Researcher: What surface of the target does the binder cover?

Modeller: A patch of helix, strand and neighbouring loops, including the C-terminal tail, on UPF0102 protein HMPREF9443_01567 from Phascolarctobacterium. The binder is a 117-residue nanobody. All structures and outcomes here are computed predictions, untested by experiment.

Researcher: The target sequence is: MSTPSRSSLGKYGEDFACRYLQNMGYKLLARNFRCHRYGEIDLIVEKSGCISFIEVKTRASTRFGRPIEAVTPAKQRKIHRCAEYYLQCRGLLEQPPVLSFDVVEIIIESTAAISIRHWPHCF

The starting nanobody, numbered sequentially along its chain, is: QLQLVESGGGLVQAGGSMRLSCAASGFINGSLMGWHRQAPGKQRELVAKIFLFYETYDDSVKGRFTISRDNTKNTVYLQMNSLKVEDTAVYYCAALRTGGTKPKDYWGQGTQVTVSS

The predicted pose of the binder on its target:
């Protein structure tokens, strides 16, 4: 029997990424947007007419200094399918806005020591 | 500065097939990509466009032409089947309304497609 799918660390990282992006002037459009059989998008945000689809990667400090993992081609395709579905649901597919596919990395050393890197347009 | 380079054009007999490629110098995954063509003495017209996986075609090419993209190669394709003499034109790749709050259109130099009877 499997345990619940999302760890407390991952959820905490997503919460922090969301607040960070909002503090940087992004408007939150959706969080954990599920896309039928393609999975989900962690955060969907908007700034200056551009809709950004965010993959949040959370890790503990013991992995600090390792390079961020690239989003695999298979995962990229799934995220692109989910983005298309999101736009279709919002009636935006015929006249689509500019999109960005981003990674936000959260490194958690403690609840008081958190590092963030934002990689816009990276996939 | 996004650059688009078309290739794959040339001479082909009517009824034949040809595949055009458009290589982009930057990420195009969130952009509206299109193929346009301009026949001698005519205005440039849309042939096909693709946004993510959503494809749109001019009626004159439906069922014969297929637009696609390969995100790992940052490339857009136009597969042209059952070619007709009236498909003869310079074919242009475009990235439409690209860039944040002040979107721009980017165009390739074009590639000649000539369909002989």
């Amino acid at each position: 029997m499997s345990t619940p799918s999302r760890s407390s660390l991952g959820k905490y990282g997503e919460d922090f990424a969301c607040r960070y992006l909002q503090n940087m002037g992004y408007k939150l459009l959706a969080r954990n947007f599920r896309c039928h059989r393609y999975g989900e998008i962690d955060l969907i945000v908007e700034k200056s007419g551009c809709i950004s689809f965010i993959e949040v990667k959370t890790r503990a400090s013991t992995r600090f200094g390792r390079p961020i993992e690239a989003v695999t081609p298979a995962k990229q395709r799934k995220i692109h399918r989910c983005a298309e579905y999101y736009l279709q649901c919002r009636g935006l597919l015929e006249q689509p806005p500019v999109l960005s596919f981003d990674v936000v990395e959260i490194i958690i050393e403690s609840t008081a020591a958190i590092s963030i890197r934002h990689w816009p347009h990276c996939f | 500065q996004l650059q688009l380079v078309e290739s794959g054009g040339g001479l082909v007999q009517a009824g034949g097939s040809m595949r055009l490629s458009c290589a982009a110098s930057g990420f195009i995954n969130g952009s509206l990509m299109g193929w346009h063509r301009q026949a001698p003495g005519k205005q440039r017209e849309l042939v096909a466009k693709i946004f993510l996986f959503y494809e749109t075609y001019d009626d004159s090419v439906k069922g014969r032409f297929t637009i696609s993209r390969d995100n790992t190669k940052n490339t857009v394709y136009l597969q042209m089947n059952s070619l007709k003499v009236e498909d003869t034109a310079v074919y242009y790749c475009a990235a439409l309304r690209t860039g944040g709050t002040k979107p721009k259109d980017y165009w390739g130099q074009g590639t000649q497609v000539t369909v002989s009877s």

The first design changes phenylalanine 51 to leucine in the binder's CDR2 loop. Would you keep it or drop it?

Modeller: Keep it; predicted binding improves greatly. Phe51 lies against target Leu87, Leu93, Pro96 and Leu99, and leucine retains only the last two. Binder Leu52 and Asn29 now reach target His80 and Phe123 respectively, while binder Phe27 leaves target His121. A smaller hydrophobic side chain may let the loops settle better. This becomes the parent sequence, on which further substitutions are made.

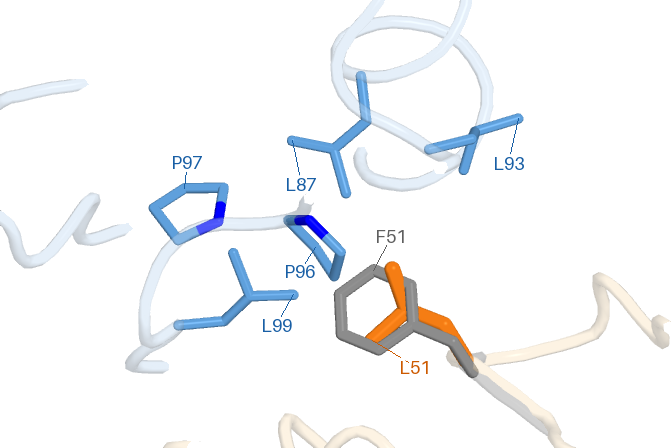
Phenylalanine 51 (gray) to leucine (orange), with target Leu87, Leu93, Pro96 and Leu99 in blue. Dashes in these pictures mark polar contacts in a single prediction; the description keeps to bonds found in a majority of the models.

Researcher: What does phenylalanine 53 to isoleucine, also in CDR2, do to complex formation?

Modeller: It is predicted to be strongly disfavoured. Phe53 rests on His80, Arg81 and Glu84 of the target helix, and with isoleucine the nanobody has no reliable placement. A flat ring probably covers that surface better than a short, branched side chain.

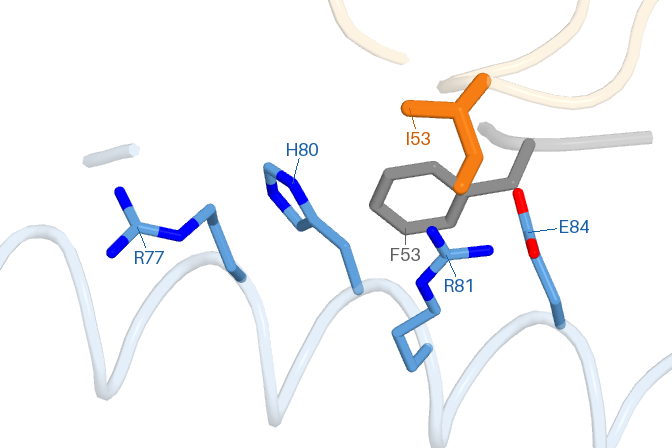
Phenylalanine 53 to isoleucine, beside target His80, Arg81 and Glu84.

Researcher: Is a design with tyrosine 54 to tryptophan in CDR2 and glycine 99 to threonine in CDR3 worse than the parent sequence?

Modeller: Yes, predicted binding is far worse. Tyr54 contacts target Leu93 and hydrogen-bonds to target Glu94, while binder Gly99 grazes target Val98. The variant's position is uncertain. Losing the tyrosine hydroxyl could matter, but neither substitution can be blamed alone.

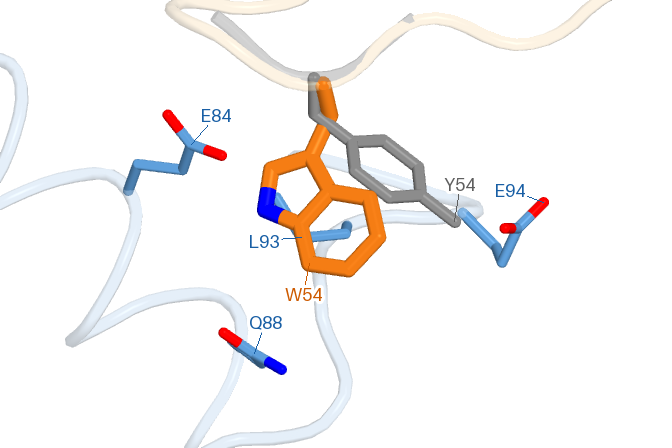
Tyrosine 54 to tryptophan, overlaid on the parent's pose near target Leu93 and Glu94.

Researcher: Would you keep asparagine 29 to serine in CDR1, together with glycine 99 to tyrosine?

Modeller: Keep them; modelled binding improves. Ser29 preserves asparagine's contact with target His80 and its hydrogen bond to the target Phe123 backbone, though it stops packing against that residue. Where glycine offers almost nothing, Tyr99 spreads across target Cys50, Val98, Ser100, Pro120 and His121. That coverage may help, but the credit belongs to the pair, and both enter the parent sequence.

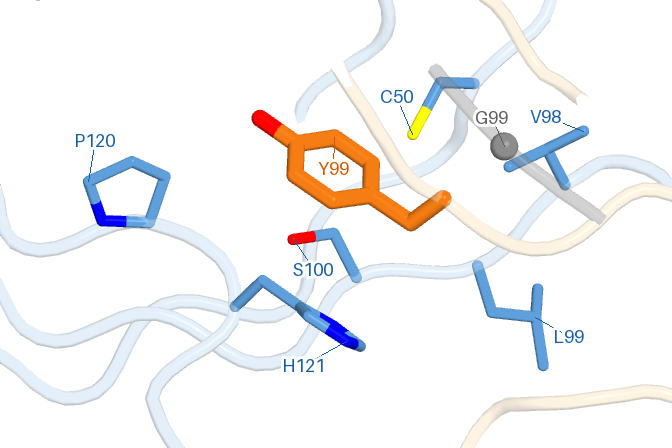
Glycine 99 to tyrosine, among target Cys50, Val98, Ser100, Pro120 and His121.

Researcher: What do you predict for glycine 30 to tryptophan in CDR1, with threonine 56 to histidine in CDR2?

Modeller: Complex formation is expected to be strongly disfavoured. Gly30 skims target Leu99 and Phe101, whereas tryptophan packs against target Phe101 and Phe123 and hydrogen-bonds to the latter's backbone. His56 brushes target Glu94, where threonine has no lasting contact. However, binder Phe27 loses target Cys122, and binder Ser29 loses its hydrogen bond. The added bulk may displace its neighbours, though the two effects cannot be separated.

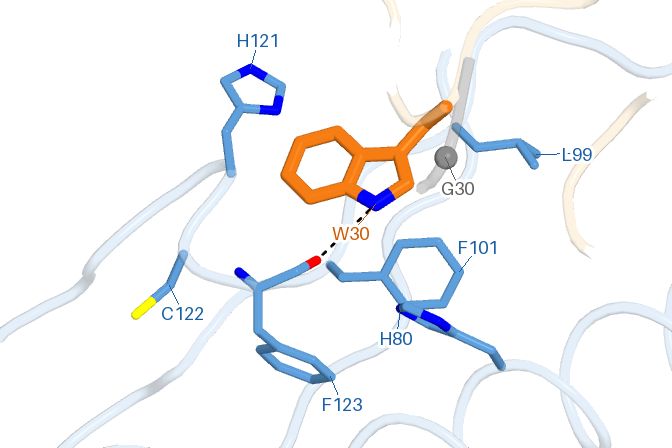
Glycine 30 to tryptophan, near target Leu99, Phe101 and Phe123.

Researcher: Does lysine 49 to asparagine, in CDR2, bind worse than the parent sequence?

Modeller: Yes, far worse in the prediction, with no dependable bound arrangement. Lys49 only just reaches target Glu94, so contact alone hardly explains this. Attraction between their opposite charges may contribute.

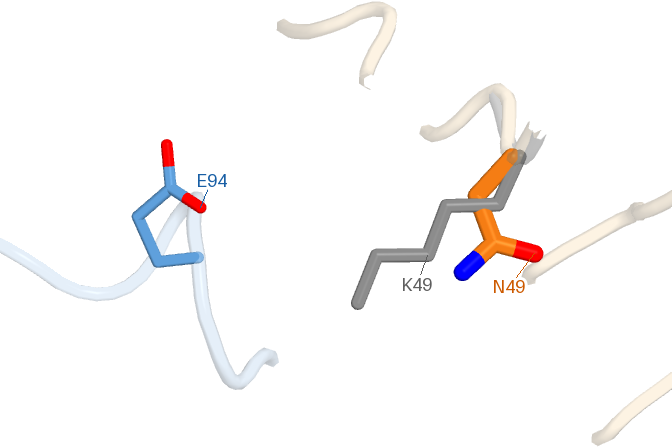
Lysine 49 to asparagine, overlaid on the parent's pose beside target Glu94.

Researcher: Keep or drop arginine 97 to serine, in CDR3?

Modeller: Drop it; predicted binding suffers. Arg97 hydrogen-bonds to the target Pro96 backbone and lies against target Val98, while serine merely grazes target Val98 and His121. Binder Gly30, Leu96 and Thr98 gain contacts, but binder Tyr99 loses target Cys50, Val98 and Ser100. Arginine's reach may help position the loop.

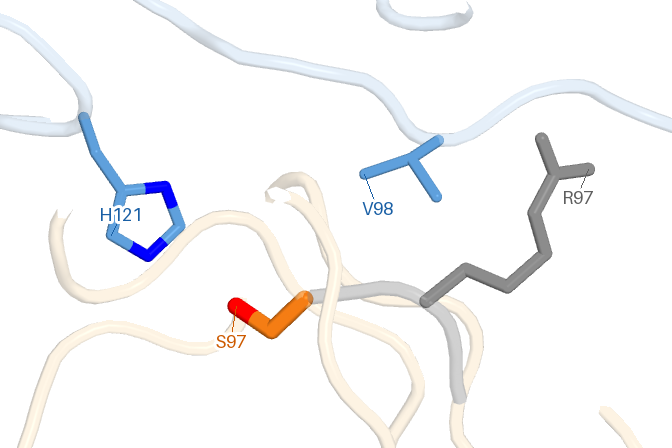
Arginine 97 to serine near target Val98 and His121, with the parent overlaid on the new pose.

Researcher: How does phenylalanine 53 to glutamate affect complex formation?

Modeller: It is predicted to be heavily disfavoured. The binder's backbone hydrogen bond to target Glu84 survives, but the ring's packing on the helix disappears. A flexible, charged side chain seems a poor replacement for an aromatic face.

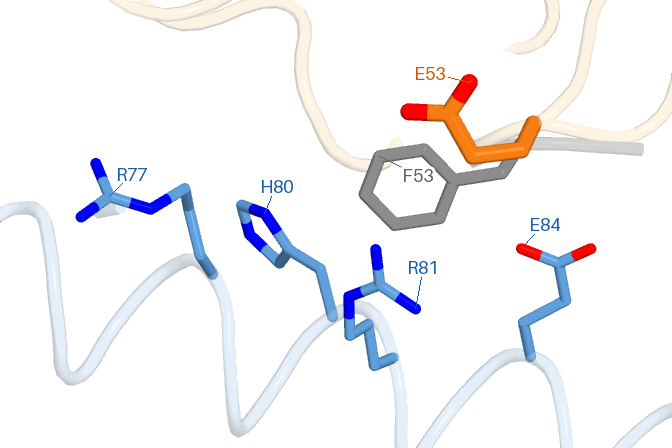
Phenylalanine 53 to glutamate, beside target His80, Arg81 and Glu84.

Researcher: Is arginine 97 to tyrosine worse than the parent sequence?

Modeller: Yes, computed binding is worse. Tyrosine forms no stable contact in place of arginine's with target Pro96 and Val98, and binder Tyr99 again loses target Cys50 and Ser100. Size alone apparently cannot replace arginine.

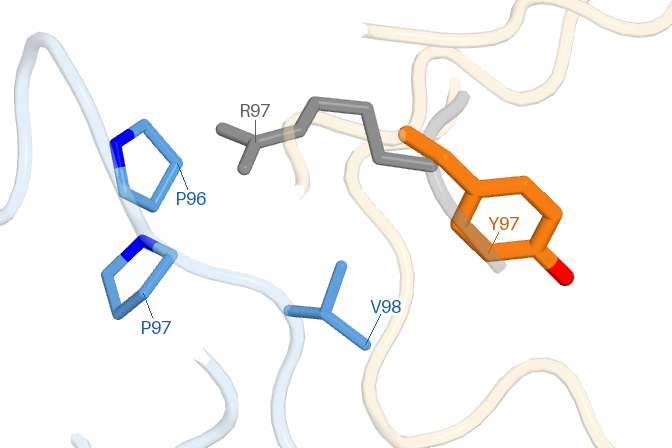
Arginine 97 to tyrosine, near target Pro96, Pro97 and Val98.

Researcher: Would you keep glycine 30 to alanine combined with leucine 51 to phenylalanine?

Modeller: Either way; predicted binding hardly shifts, so the parent sequence stays. Ala30 turns glycine's faint contact with target Leu99 and Phe101 into packing. Phe51 regains target Leu87 and Leu93, while binder Leu52 loses target His80. Given leucine's earlier advantage, alanine may be offsetting a cost, but it is not assessed alone.

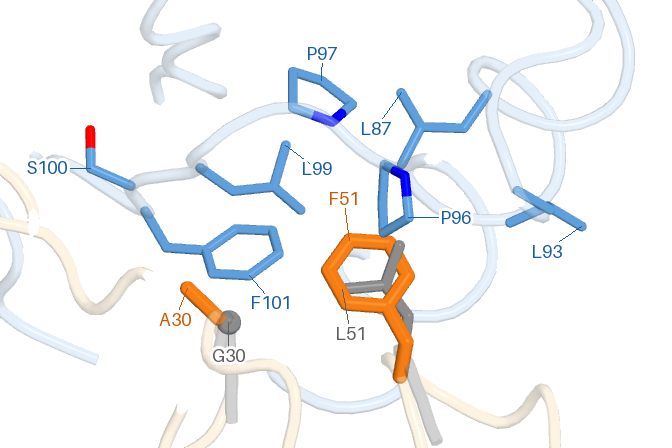
Glycine 30 to alanine and leucine 51 to phenylalanine, with target Leu87, Leu93, Leu99 and Phe101.

Researcher: What is the prediction for leucine 52 to tyrosine with tyrosine 54 to leucine, both in CDR2?

Modeller: The complex is predicted to be strongly disfavoured, and its geometry is unresolved. Leu52 nestles among target His80, Ala83, Glu84 and Phe101, where tyrosine may be too large. Leucine at 54 cannot make tyrosine's side-chain hydrogen bond to target Glu94. Either or both could be responsible.

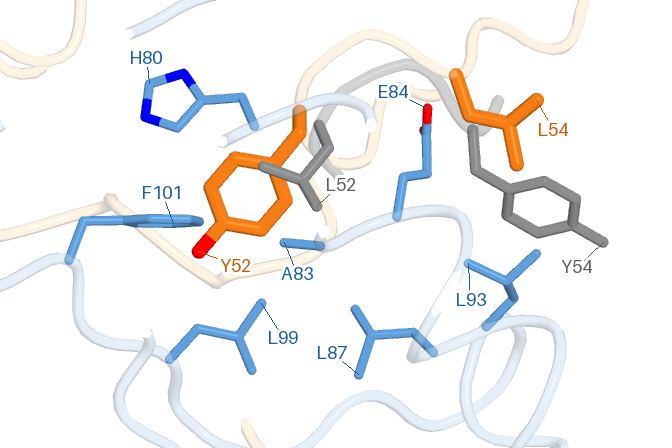
Leucine 52 to tyrosine and tyrosine 54 to leucine, with target His80, Ala83, Glu84 and Leu93.

Researcher: Is leucine 51 to tyrosine worse at binding than the parent sequence?

Modeller: Yes, it is modelled as worse. Tyrosine keeps leucine's partners, adds target Leu87 and Leu93, and hydrogen-bonds to the target Pro97 backbone. Yet binder Leu52 loses target His80, as it does with phenylalanine here, and binder Tyr54 loses its bond to target Glu94. The ring seems to gain contacts at its neighbours' expense.

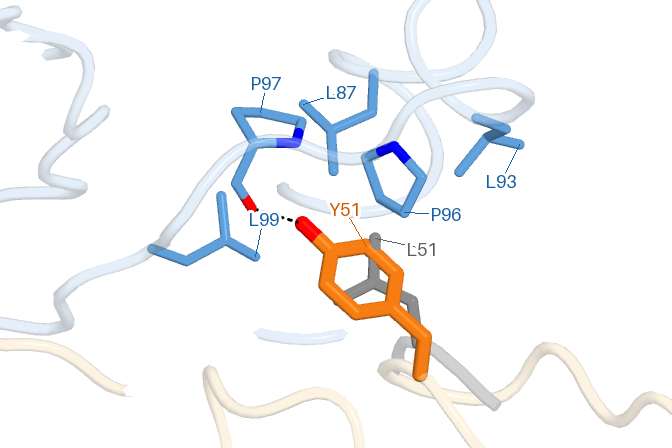
Leucine 51 to tyrosine, among target Leu87, Leu93, Pro96, Pro97 and Leu99.

Researcher: Keep or drop phenylalanine 53 to aspartate?

Modeller: Drop it; expected binding suffers. Asp53 retains its backbone bond to target Glu84 but gives up the helix packing and puts a negative charge near that same acidic residue. Binder Tyr54 also loses its backbone bond there. The contacts don't explain why the penalty is milder than glutamate's.

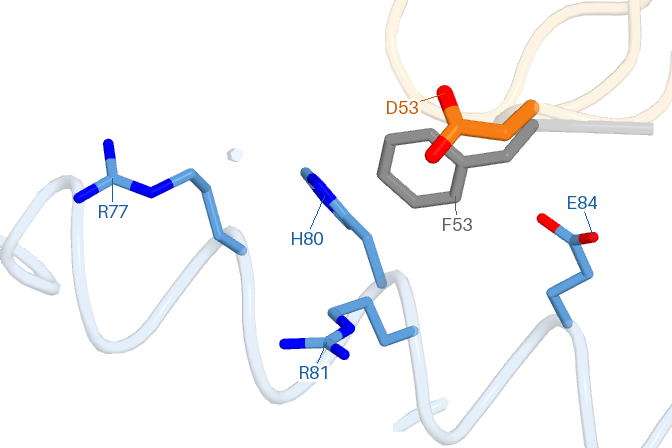
Phenylalanine 53 to aspartate, beside target His80, Arg81 and Glu84.

Researcher: What does leucine 51 to histidine do to complex formation?

Modeller: It is predicted to be strongly disfavoured. Leucine's packing against target Pro96 and Leu99 gives way to no trustworthy placement. A polar ring probably suits this hydrophobic patch poorly.

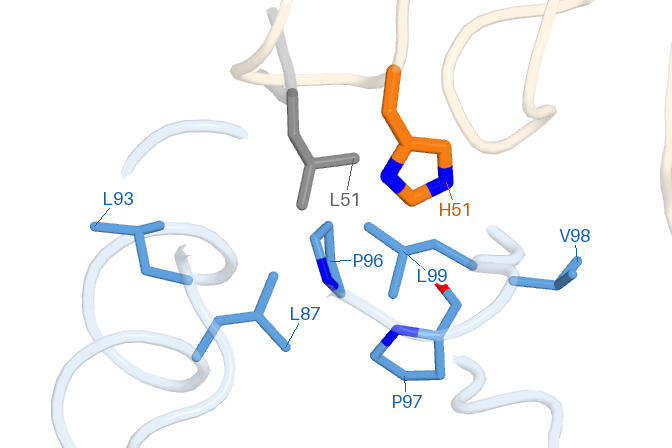
Leucine 51 to histidine, near target Leu87, Leu93, Pro96 and Leu99.

Researcher: Is phenylalanine 27 to tyrosine, in CDR1, worse than the parent sequence?

Modeller: No, predicted binding is better. Phe27 contacts target Cys122, whereas tyrosine lies against target Ser100, His121 and Phe123 and hydrogen-bonds to the target backbone at Phe101 and Phe123. Binder Gly30 gains a backbone bond with target Leu99, although binder Ser29 loses its hydrogen bond and binder Tyr99 trades target Cys50 and Ser100 for Pro97. The hydroxyl plausibly anchors CDR1, and Tyr27 joins the parent sequence.

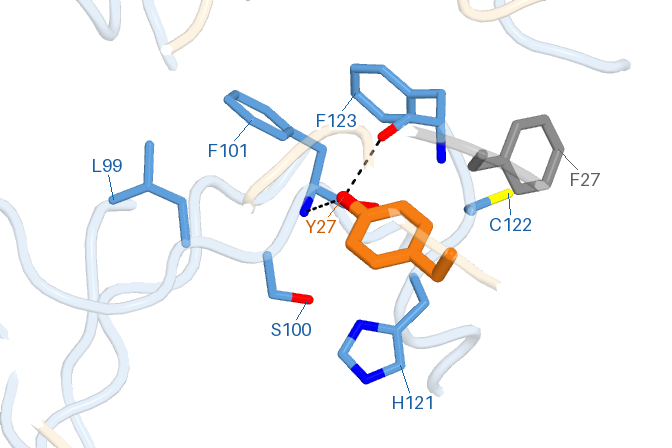
Phenylalanine 27 to tyrosine, with target Ser100, Phe101, His121 and Phe123.

Researcher: Would you keep proline 103 to threonine, in CDR3?

Modeller: Keep it; computed binding improves. Neither residue holds a contact with the target, but binder Thr98 gains a backbone-to-backbone hydrogen bond with target Val98, while binder Tyr99 leaves target Pro97. Removing proline's constraint may let the loop align better.

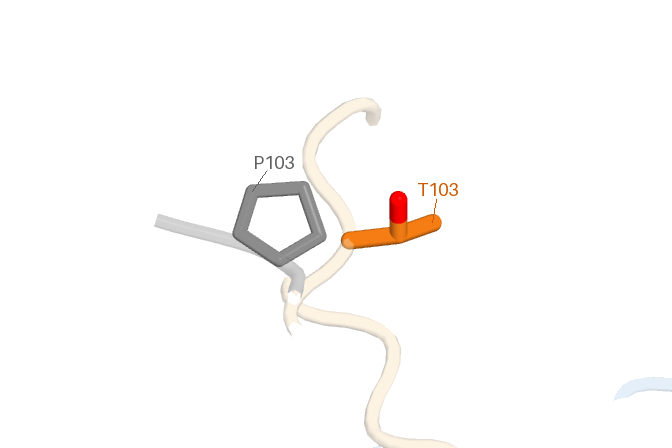
Proline 103 to threonine, with no target residue close enough to show.

Researcher: Which design is best overall?

Modeller: That last one, predicted to bind far better than the start, with a confidently modelled interface. It carries Tyr27, Ser29, Leu51, Tyr99 and Thr103.

Its sequence is: QLQLVESGGGLVQAGGSMRLSCAASGYISGSLMGWHRQAPGKQRELVAKILLFYETYDDSVKGRFTISRDNTKNTVYLQMNSLKVEDTAVYYCAALRTYGTKTKDYWGQGTQVTVSS

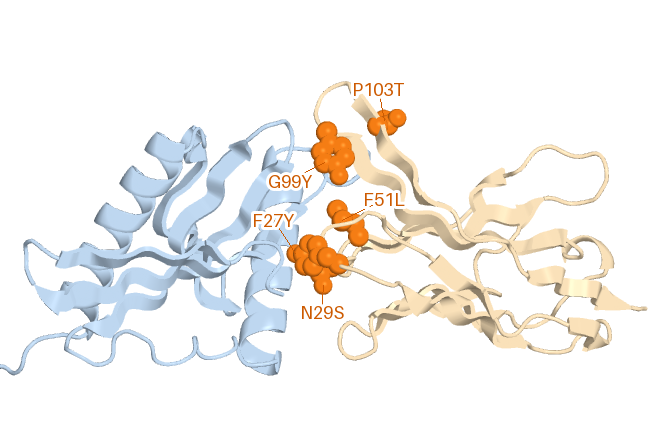
The final complex, with the target pale blue, the binder pale orange and substituted side chains as orange spheres.

Researcher: What does this target want from a binder?

Modeller: In CDR2, the predictions favour leucine at 51 against target Pro96 and Leu99, and phenylalanine at 53 on the helix. They support retaining binder Lys49 near target Glu94, along with compact, hydrophobic Leu52 and hydrogen-bonding Tyr54, though those two are only changed in paired substitutions.

In CDR1, they favour tyrosine at 27 bonding to the target backbone, and probably a small residue at 30. In CDR3, they favour arginine at 97 beside target Val98, threonine over proline at 103, and tyrosine at 99 when paired with Ser29.

They discourage rings at 51, especially histidine; isoleucine or acids at 53; and serine or tyrosine at 97. Extra contacts at one position need weighing against whatever its neighbours lose.